Researcher: The target is a prephenate dehydratase from Burkholderiaceae, possibly just one domain of it. The site is a patch of helices and neighbouring loops, and the binder is a nanobody of 119 residues.

The target sequence is: MATIRFGTLGPSGTNHEYVTRRYIEFHGLEAEVKLFGNFDDALAAFDADEIDYLVQCAVHPDTPRVMGSNFRERFVVDTFISPSQTLAILTRKDVSKPETISLVSPATDEYADLSSYSQLIPAVSIPVAFERLMKGECDSALVYRYYFDSQPEKLRVDATIGSPDDAWIVYGRERVGAGEIVASRESVVAKQFAELQRSRR

The starting nanobody is: QVQLVESGGGLVQAGGSLRLSCAASGITFFEYIMGWYRQAPGKERELVAGIIVLPGFAYYADSVKGRFTISRDNAKNTVYLQMNSLKPEDTAVYYCAAKSIDDTTYKYWGQGTQVTVSS

Structure prediction before any mutation:
Amino acid sequence: MATIRFGTLGPSGTNHEYVTRRYIEFHGLEAEVKLFGNFDDALAAFDADEIDYLVQCAVHPDTPRVMGSNFRERFVVDTFISPSQTLAILTRKDVSKPETISLVSPATDEYADLSSYSQLIPAVSIPVAFERLMKGECDSALVYRYYFDSQPEKLRVDATIGSPDDAWIVYGRERVGAGEIVASRESVVAKQFAELQRSRR
Amino acid sequence: QVQLVESGGGLVQAGGSLRLSCAASGITFFEYIMGWYRQAPGKERELVAGIIVLPGFAYYADSVKGRFTISRDNAKNTVYLQMNSLKPEDTAVYYCAAKSIDDTTYKYWGQGTQVTVSS
Repeated sequence: MATIRFGTLGPSGTNHEYVTRRYIEFHGLEAEVKLFGNFDDALAAFDADEIDYLVQCAVHPDTPRVMGSNFRERFVVDTFISPSQTLAILTRKDVSKPETISLVSPATDEYADLSSYSQLIPAVSIPVAFERLMKGECDSALVYRYYFDSQPEKLRVDATIGSPDDAWIVYGRERVGAGEIVASRESVVAKQFAELQRSRR
Repeated sequence: QVQLVESGGGLVQAGGSLRLSCAASGITFFEYIMGWYRQAPGKERELVAGIIVLPGFAYYADSVKGRFTISRDNAKNTVYLQMNSLKPEDTAVYYCAAKSIDDTTYKYWGQGTQVTVSS
């Protein structure tokens, strides 16, 4: 059986890989996942036929550019809803009153009340924010909750954030429609529309 | 139905090596943290090593660092514990455990495998 090739943003263990693998599992596919350091490299690999599909979170800063570039040859072929991995504010146990926090900014700035921190230290990725926390370059970090499990003797969980439901975009080379809306009338929300209309009569 | 099945335990001389295996079924492996715990007679169960399956990020109790290595094989849904330079104080029942990355506690446990290190 031929292996389907998905591309998405790395490094390994971050949300793009996690959600891409959830999507593959949801569809029961034989697939591999190739990780790229940025979407420019992912797009180059897509255009060179090195991957079959590209997966991207709708709120990623590059999404408007990726969606709009080369739109006659590269199409949105699916969209879906998935939360990402659970986030938390982790603090080193040797810090009683944290004043600095590292986080992916601005993407996660609204996920928690950060007003108690005197300084927000932007990180390019969650692993980088965690690395800074462990090196003592910040007091707290907004990172994957599961990083606590790796070092429970050195860290505490100051807040468990969870994850918002995100919209995710799948790009492919074959357009799935001819200009019509491509969506399921059997979706959960479609049924909710019908229920709401019935209740308002 | 979730099952964790340990194997590879046994009797070994001090300084020797053993490799434990834990085959998981009924879970979506990459969404999990897998761990090895051990319990000696009359003692509390303690963490030995853990691995966050998706990135493969491993962590260890201080007592085993440098001697034990945890790894996983995603194709087989299996976690391994390579135990080198074994000491009599490593004697215990070793349990495989699993939890979702979103859970705070380990929800699933194997039946355990005995490791005995003789001097």

Modeller: Numbering runs sequentially along each chain, with no antibody scheme. The target's helices present Glu17, Tyr18, Arg21, Arg22 and Glu25 in one stretch, along with Phe130, Tyr146, Tyr147, Asp149 and Ser150. Its loops add Ser12, Gly13, Gln85 and Thr86. All structures and binding outcomes here are computed, and no experiment supports them. Each step is compared with the template, meaning the best design so far.

Researcher: In CDR1, the binder's Glu31 rests against the target's Tyr18 and forms a salt bridge with Arg22. What would you expect E31D to do to binding, if anything?

Modeller: Probably weaken it greatly, and the template stays. The variant has no reliable predicted pose. Aspartate keeps the charge but is one methylene shorter, so it may be unable to reach Arg22 while lying against Tyr18.

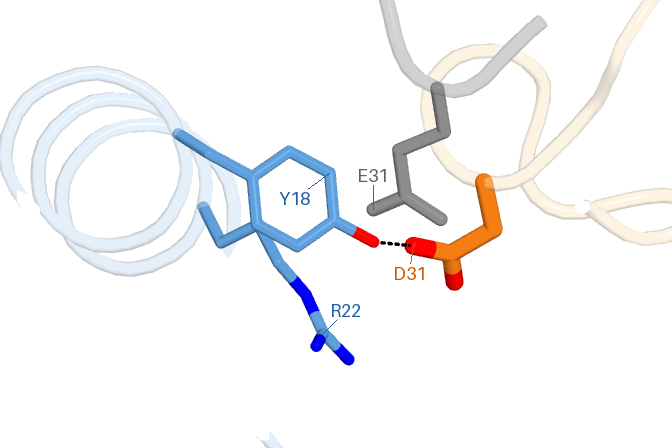
E31D beside the target's Tyr18 and Arg22, with the old side chain gray, the new one orange and target residues blue. The close-ups each come from a single predicted structure, whose polar contacts are dashed; the discussion ignores those that don't recur across predictions.

Researcher: The binder's Pro55, in CDR2, touches the target's Gly13, while Ser100 in CDR3 has no steady contact. Do P55D and S100R together reduce predicted binding?

Modeller: No, it holds about level, and neither is kept. Asp55 lies against the target's Ser12 and Gly13, and Arg100 finds no steady partner. The two added charges apparently gain little, though opposing effects could be cancelling.

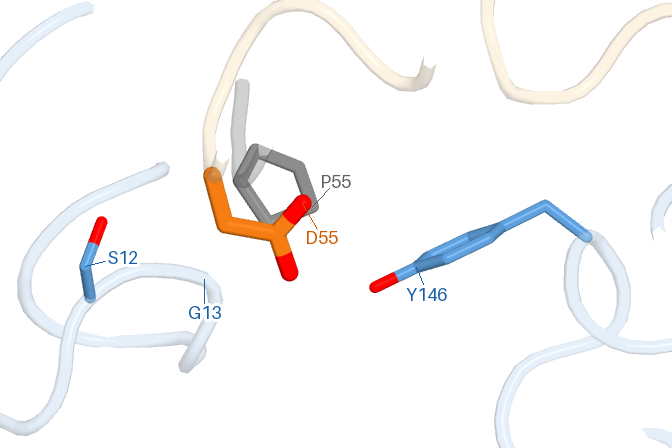
P55D with the target's Ser12, Gly13 and Tyr146.

Researcher: Also in CDR2, Leu54 packs against the target's Gly13, Glu17 and Tyr18, and Phe57 against Ser150. What is your verdict on L54I with F57L: a help, a hindrance or neither?

Modeller: Neither, really, in the prediction, so the template is unchanged. Ile54 keeps Glu17 and trades Gly13 and Tyr18 for Arg21. Leu57 touches Tyr147 as well as Ser150, and the binder's Pro55 picks up the target's Ser12. Both substitutions stay hydrophobic, which may let the contacts shuffle at little net cost.

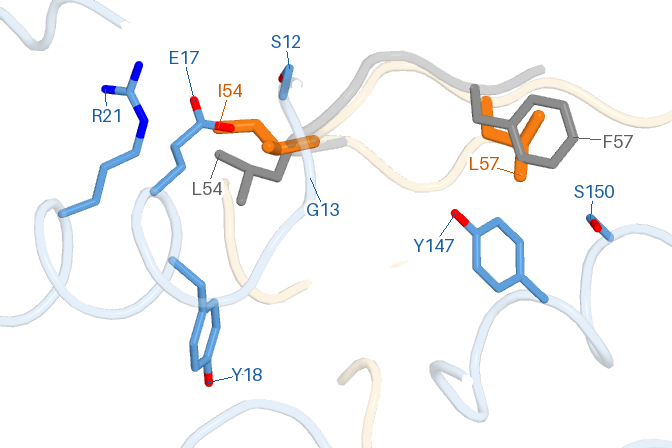
L54I and F57L among the target's Ser12, Gly13, Glu17, Tyr18, Arg21, Tyr147 and Ser150.

Researcher: Take P55D alone, replacing the proline that touches the target's Gly13. How would you expect binding to respond?

Modeller: It probably weakens, so the substitution is dropped. The nanobody adopts a different pose, where Asp55 makes a backbone hydrogen bond with the target's Tyr18, touches Gln85, and hydrogen bonds to Thr86, including its backbone. Those bonds belong to another arrangement, so they cannot be counted as additions to the original interface. The contacts don't explain why aspartate fares better alongside S100R.

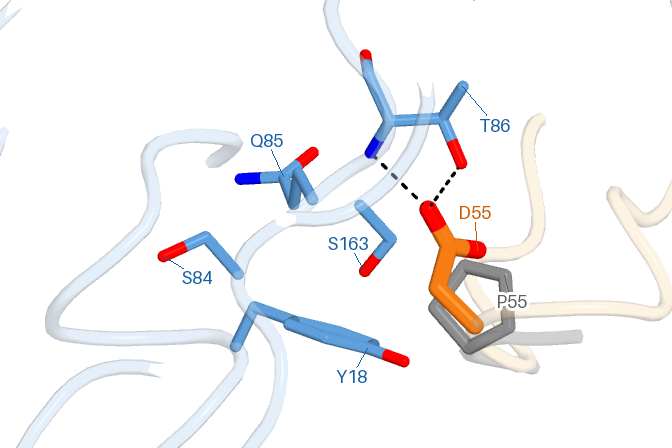
P55D near the target's Tyr18, Ser84, Gln85, Thr86 and Ser163, with the old binder laid onto the new pose.

Researcher: Asp102 in CDR3 hydrogen bonds to the target's Thr86. Does D102L reduce predicted binding?

Modeller: Yes, it does, and Asp102 stays. Leu102 only grazes Thr86, and the binder's Ile101 loses the target's Gln85. Leucine's side chain cannot accept a hydrogen bond, so the likely cost is a polar link to this loop, with almost no packing in return.

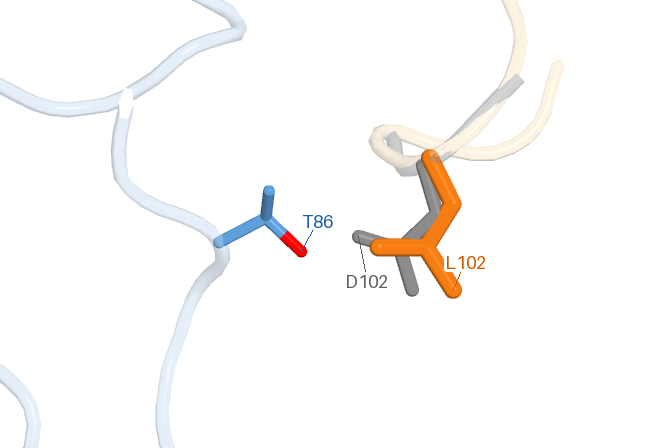
D102L next to the target's Thr86.

Researcher: Its neighbour Ile101 sits against the target's Tyr18, Gln85 and Tyr146. Is I101T a help, a hindrance or neither?

Modeller: Neither, as modelled, and it isn't adopted. Thr101 keeps only Tyr146. Meanwhile the binder's Leu54 exchanges the target's Gly13 for Arg21, and Pro55 gains Ser12. Threonine is smaller but branched like isoleucine, and it may preserve enough of the fit while CDR2 adjusts.

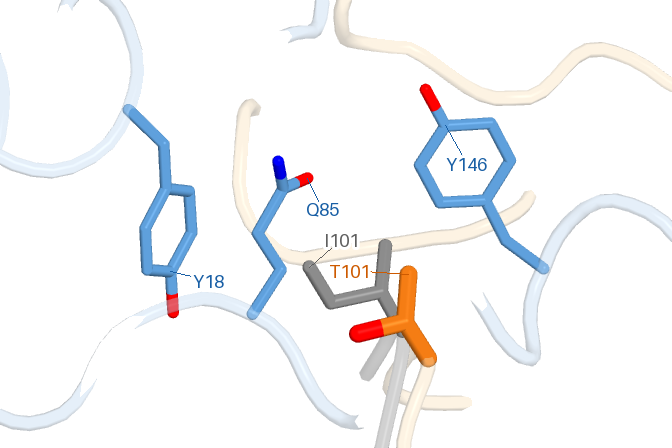
I101T with the target's Tyr18, Gln85 and Tyr146.

Researcher: Phe30 in CDR1 lies against the target's Tyr18, Arg21 and Arg22, and Tyr59 in CDR2 against Asp149 and Ser150. What should F30V with Y59I do to binding?

Modeller: Probably weaken it severely, so both are discarded. No dependable pose emerges. Two aromatic rings give way to smaller branched side chains, plausibly stripping packing surface from both helical stretches. This step can't say which loss matters more.

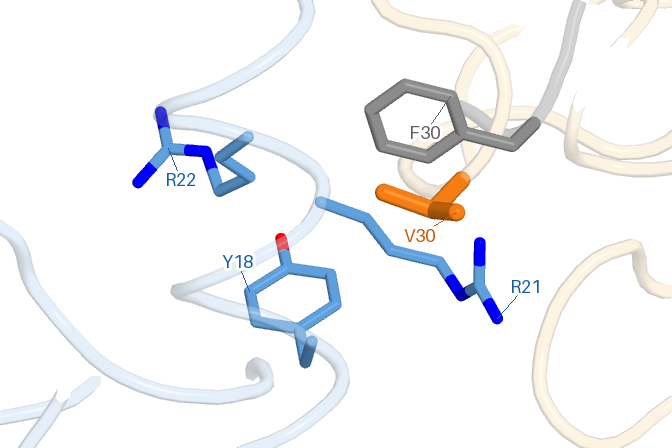
F30V beside the target's Tyr18, Arg21 and Arg22.

Researcher: Thr28 in CDR1 touches the target's Glu25. Does T28V reduce predicted binding?

Modeller: No, it increases it, and this variant becomes the template. Val28 still touches Glu25. Valine has nearly threonine's shape, with a methyl in place of the hydroxyl. It may suit the nonpolar stem of the glutamate better, although the contacts themselves show no difference.

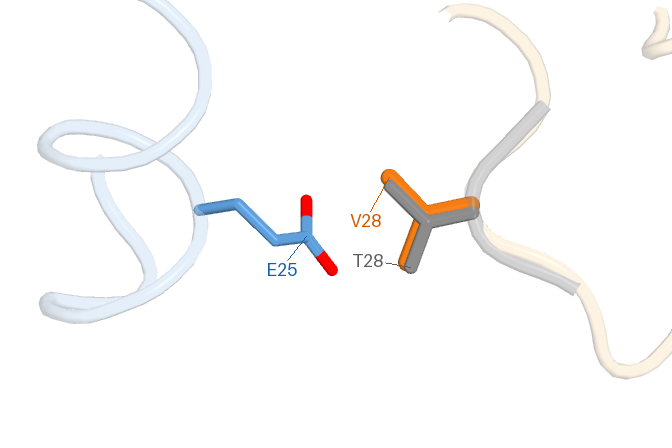
T28V against the target's Glu25.

Researcher: With Val28 in place, consider F30D, replacing the ring that meets the target's Tyr18, Arg21 and Arg22. What is your verdict?

Modeller: A major hindrance to predicted binding, and Phe30 stays. The variant has no convincing pose. An acid might look attractive beside two arginines, but their long stems and flat guanidinium groups also make good surfaces for a ring, as does tyrosine. Aspartate is probably too small and polar to replace that packing.

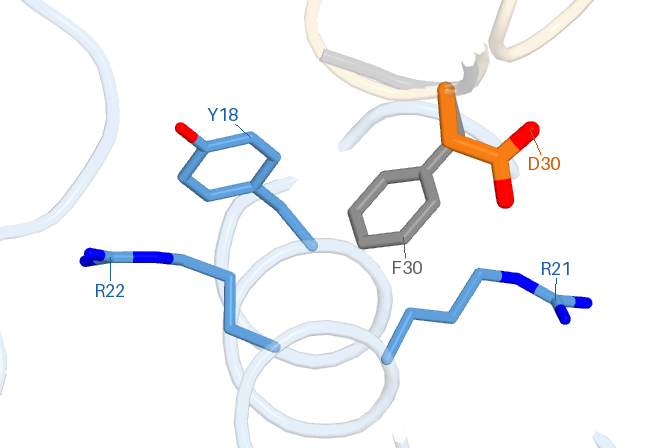
F30D by the target's Tyr18, Arg21 and Arg22, with the variant laid onto the earlier design's pose.

Researcher: The binder's Pro55 touches the target's Gly13, and Thr104 in CDR3 just brushes Arg145. What do you expect from P55S with T104S?

Modeller: Probably stronger binding, and both enter the template. Ser55 only skims Ser12 and Gly13, and Ser104 still brushes Arg145. Elsewhere, the binder's Phe57 gains the target's Tyr147, while the binder's Ile33 loses Asp149. Removing proline's ring might let CDR2 settle differently, but neither substitution can take the credit alone.

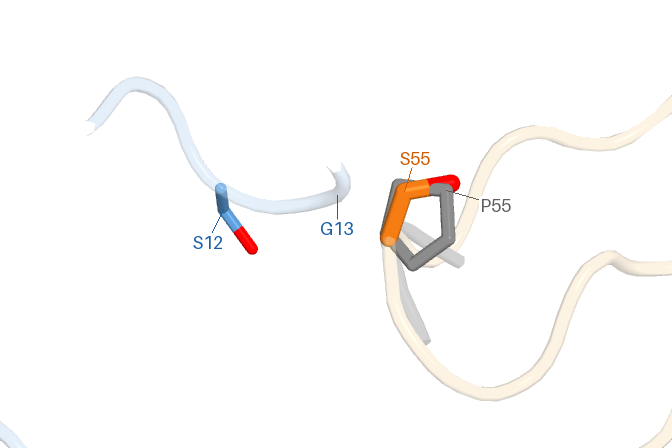
P55S near the target's Ser12 and Gly13.

Researcher: Now the binder's Leu54 packs against the target's Gly13, Glu17 and Tyr18, with Ser55 skimming Ser12 and Gly13. Do L54I and S55G reduce predicted binding?

Modeller: No, they increase it, and both are carried forward. Ile54 keeps the same partners, and Gly55 remains in faint contact. The binder's Ile33 loses the target's Tyr146, and Ile101 loses Gln85, so the contacts don't account for the gain. Glycine may let the loop turn more comfortably. L54I made no net difference when paired with F57L, but its own share here is unknown.

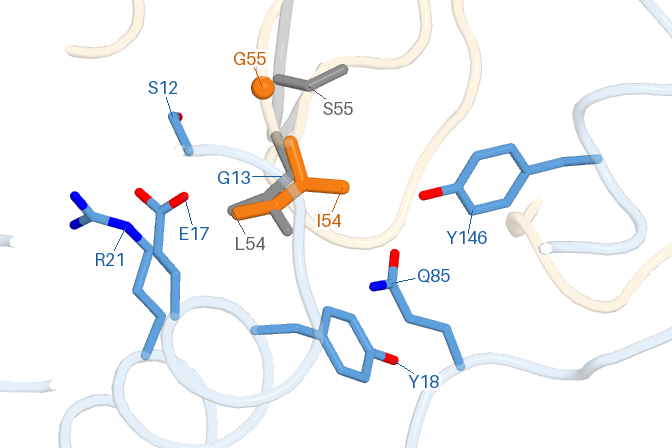
L54I and S55G among the target's Ser12, Gly13, Glu17, Tyr18, Arg21, Gln85 and Tyr146.

Researcher: The binder's Phe30 still meets the target's Tyr18, Arg21 and Arg22, and Phe57 now meets Tyr147 and Ser150. Would F30D with F57Q help, hinder or do neither?

Modeller: Hinder, and heavily, according to the prediction. Both phenylalanines stay. The variant yields no trustworthy pose. F30D alone had the same effect on an earlier template, so it could explain the result, and we learn little about glutamine at 57.

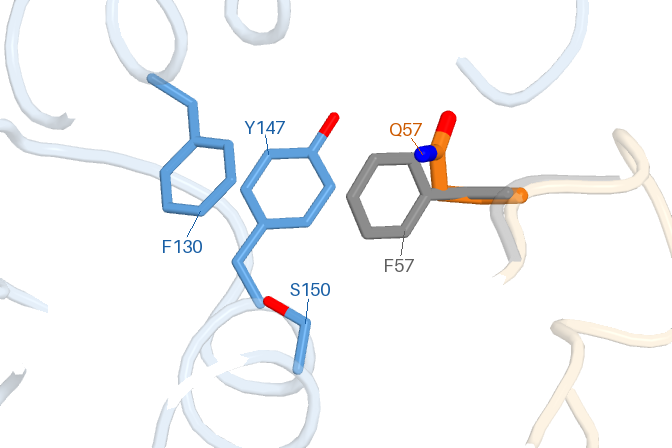
F57Q near the target's Phe130, Tyr147 and Ser150, with the variant laid onto the earlier design's pose.

Researcher: Consider F30Y, at that same ring against the target's Tyr18, Arg21 and Arg22, together with S104N. The binder's Ser104 has no steady contact in this template. What would you expect?

Modeller: Probably much weaker binding, and the pair is rejected. Yet Tyr30 keeps the same partners and adds hydrogen bonds to the backbone of Arg21 and Arg22, while Asn104 hydrogen bonds to the target's Arg145. These contacts don't explain the decline. Burying polar groups costs them their water, which new bonds may not repay, but either substitution could be responsible.

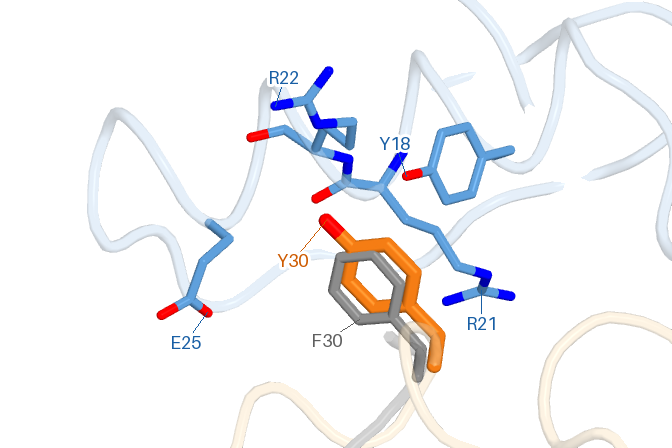
F30Y with the target's Tyr18, Arg21, Arg22 and Glu25.

Researcher: The binder's Gly55 lightly touches the target's Ser12 and Gly13, and Asp103 in CDR3 has no steady partner. Do G55D and D103S reduce predicted binding?

Modeller: Yes, by a wide margin, so the template stands. Asp55 packs against Gly13, and Ser103 grazes the target's Asp149. Aspartate may restrict a turn that glycine allows, or Asp103 may help shape CDR3. Across these steps, aspartate at 55 accompanies level, lower and much lower predictions, so its cost seems to depend on context.

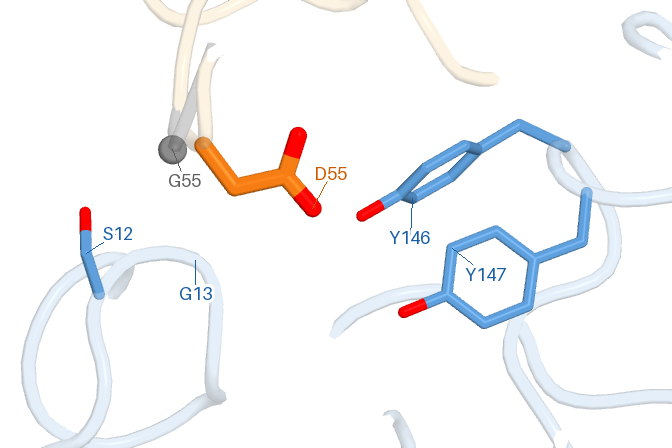
G55D near the target's Ser12, Gly13, Tyr146 and Tyr147.

Researcher: The binder's Ile101 now rests on the target's Tyr18 and Tyr146. What is your verdict on I101P?

Modeller: A predicted hindrance, and isoleucine stays. Pro101 makes a backbone hydrogen bond with the target's Arg145 but leaves both tyrosines, while the binder's Ile33 regains Asp149. Threonine was tolerated earlier without Tyr18, so losing Tyr146 or constraining the CDR3 backbone is the likelier cause.

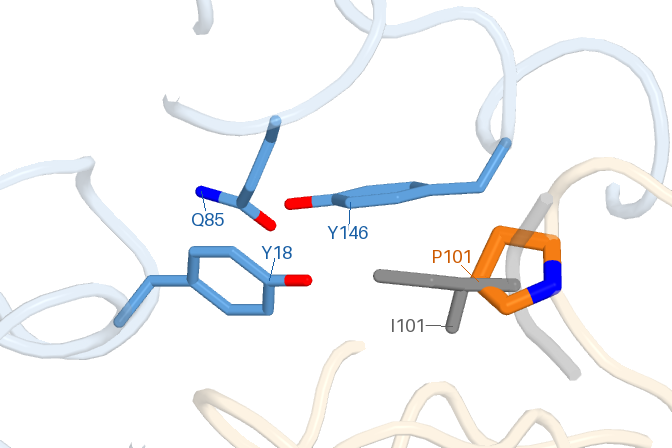
I101P with the target's Tyr18, Gln85 and Tyr146.

Researcher: Which design comes out best overall?

Modeller: The one carrying T28V, L54I, P55G and T104S relative to the start. Its predicted binding is far better than the starting nanobody's, though confidence in its modelled interface is only moderate.

Its sequence is: QVQLVESGGGLVQAGGSLRLSCAASGIVFFEYIMGWYRQAPGKERELVAGIIVIGGFAYYADSVKGRFTISRDNAKNTVYLQMNSLKPEDTAVYYCAAKSIDDSTYKYWGQGTQVTVSS

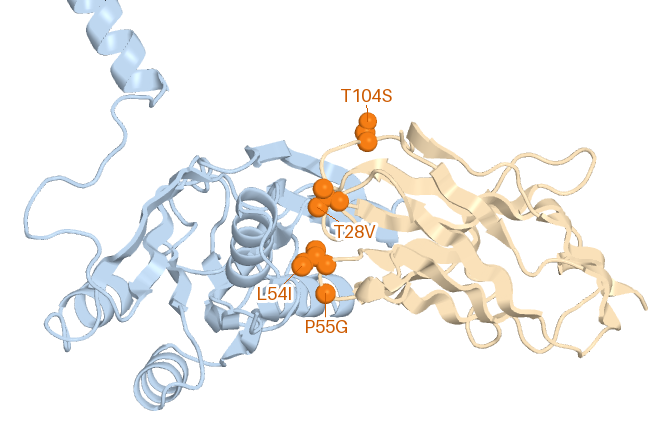
The final complex, with the target pale blue, the binder pale orange and side chains that differ from the start as orange spheres.

Researcher: So what does this target want from a binder?

Modeller: Along the helix bearing the target's Tyr18, the predictions favor phenylalanine at binder position 30 against Tyr18, Arg21 and Arg22, and valine at 28 against Glu25. They prefer glutamate to aspartate at 31, although its starting salt bridge isn't among the final contacts. They also favor hydrophobic isoleucine at 54 paired with glycine at 55, beside the target's Gly13.

Across the rest of the site, the binder's Ile52 and Ile101 cover the target's Tyr146, with threonine tolerated at 101. The binder's Phe57 meets Tyr147 and Ser150, Tyr59 meets Asp149 and Ser150, and Lys99 forms a salt bridge with Asp149. Positions 52 and 99 are never varied, so their importance rests on contacts alone. Position 102 appears to need a hydrogen-bonding partner for the target's Thr86, such as aspartate.

The predictions argue against aspartate at 30 or 31, proline at 101 and leucine at 102, and suggest caution with aspartate at 55. Above all, they favor keeping the packing around the target's tyrosines and arginines over adding charges or hydrogen bonds simply because a partner is nearby.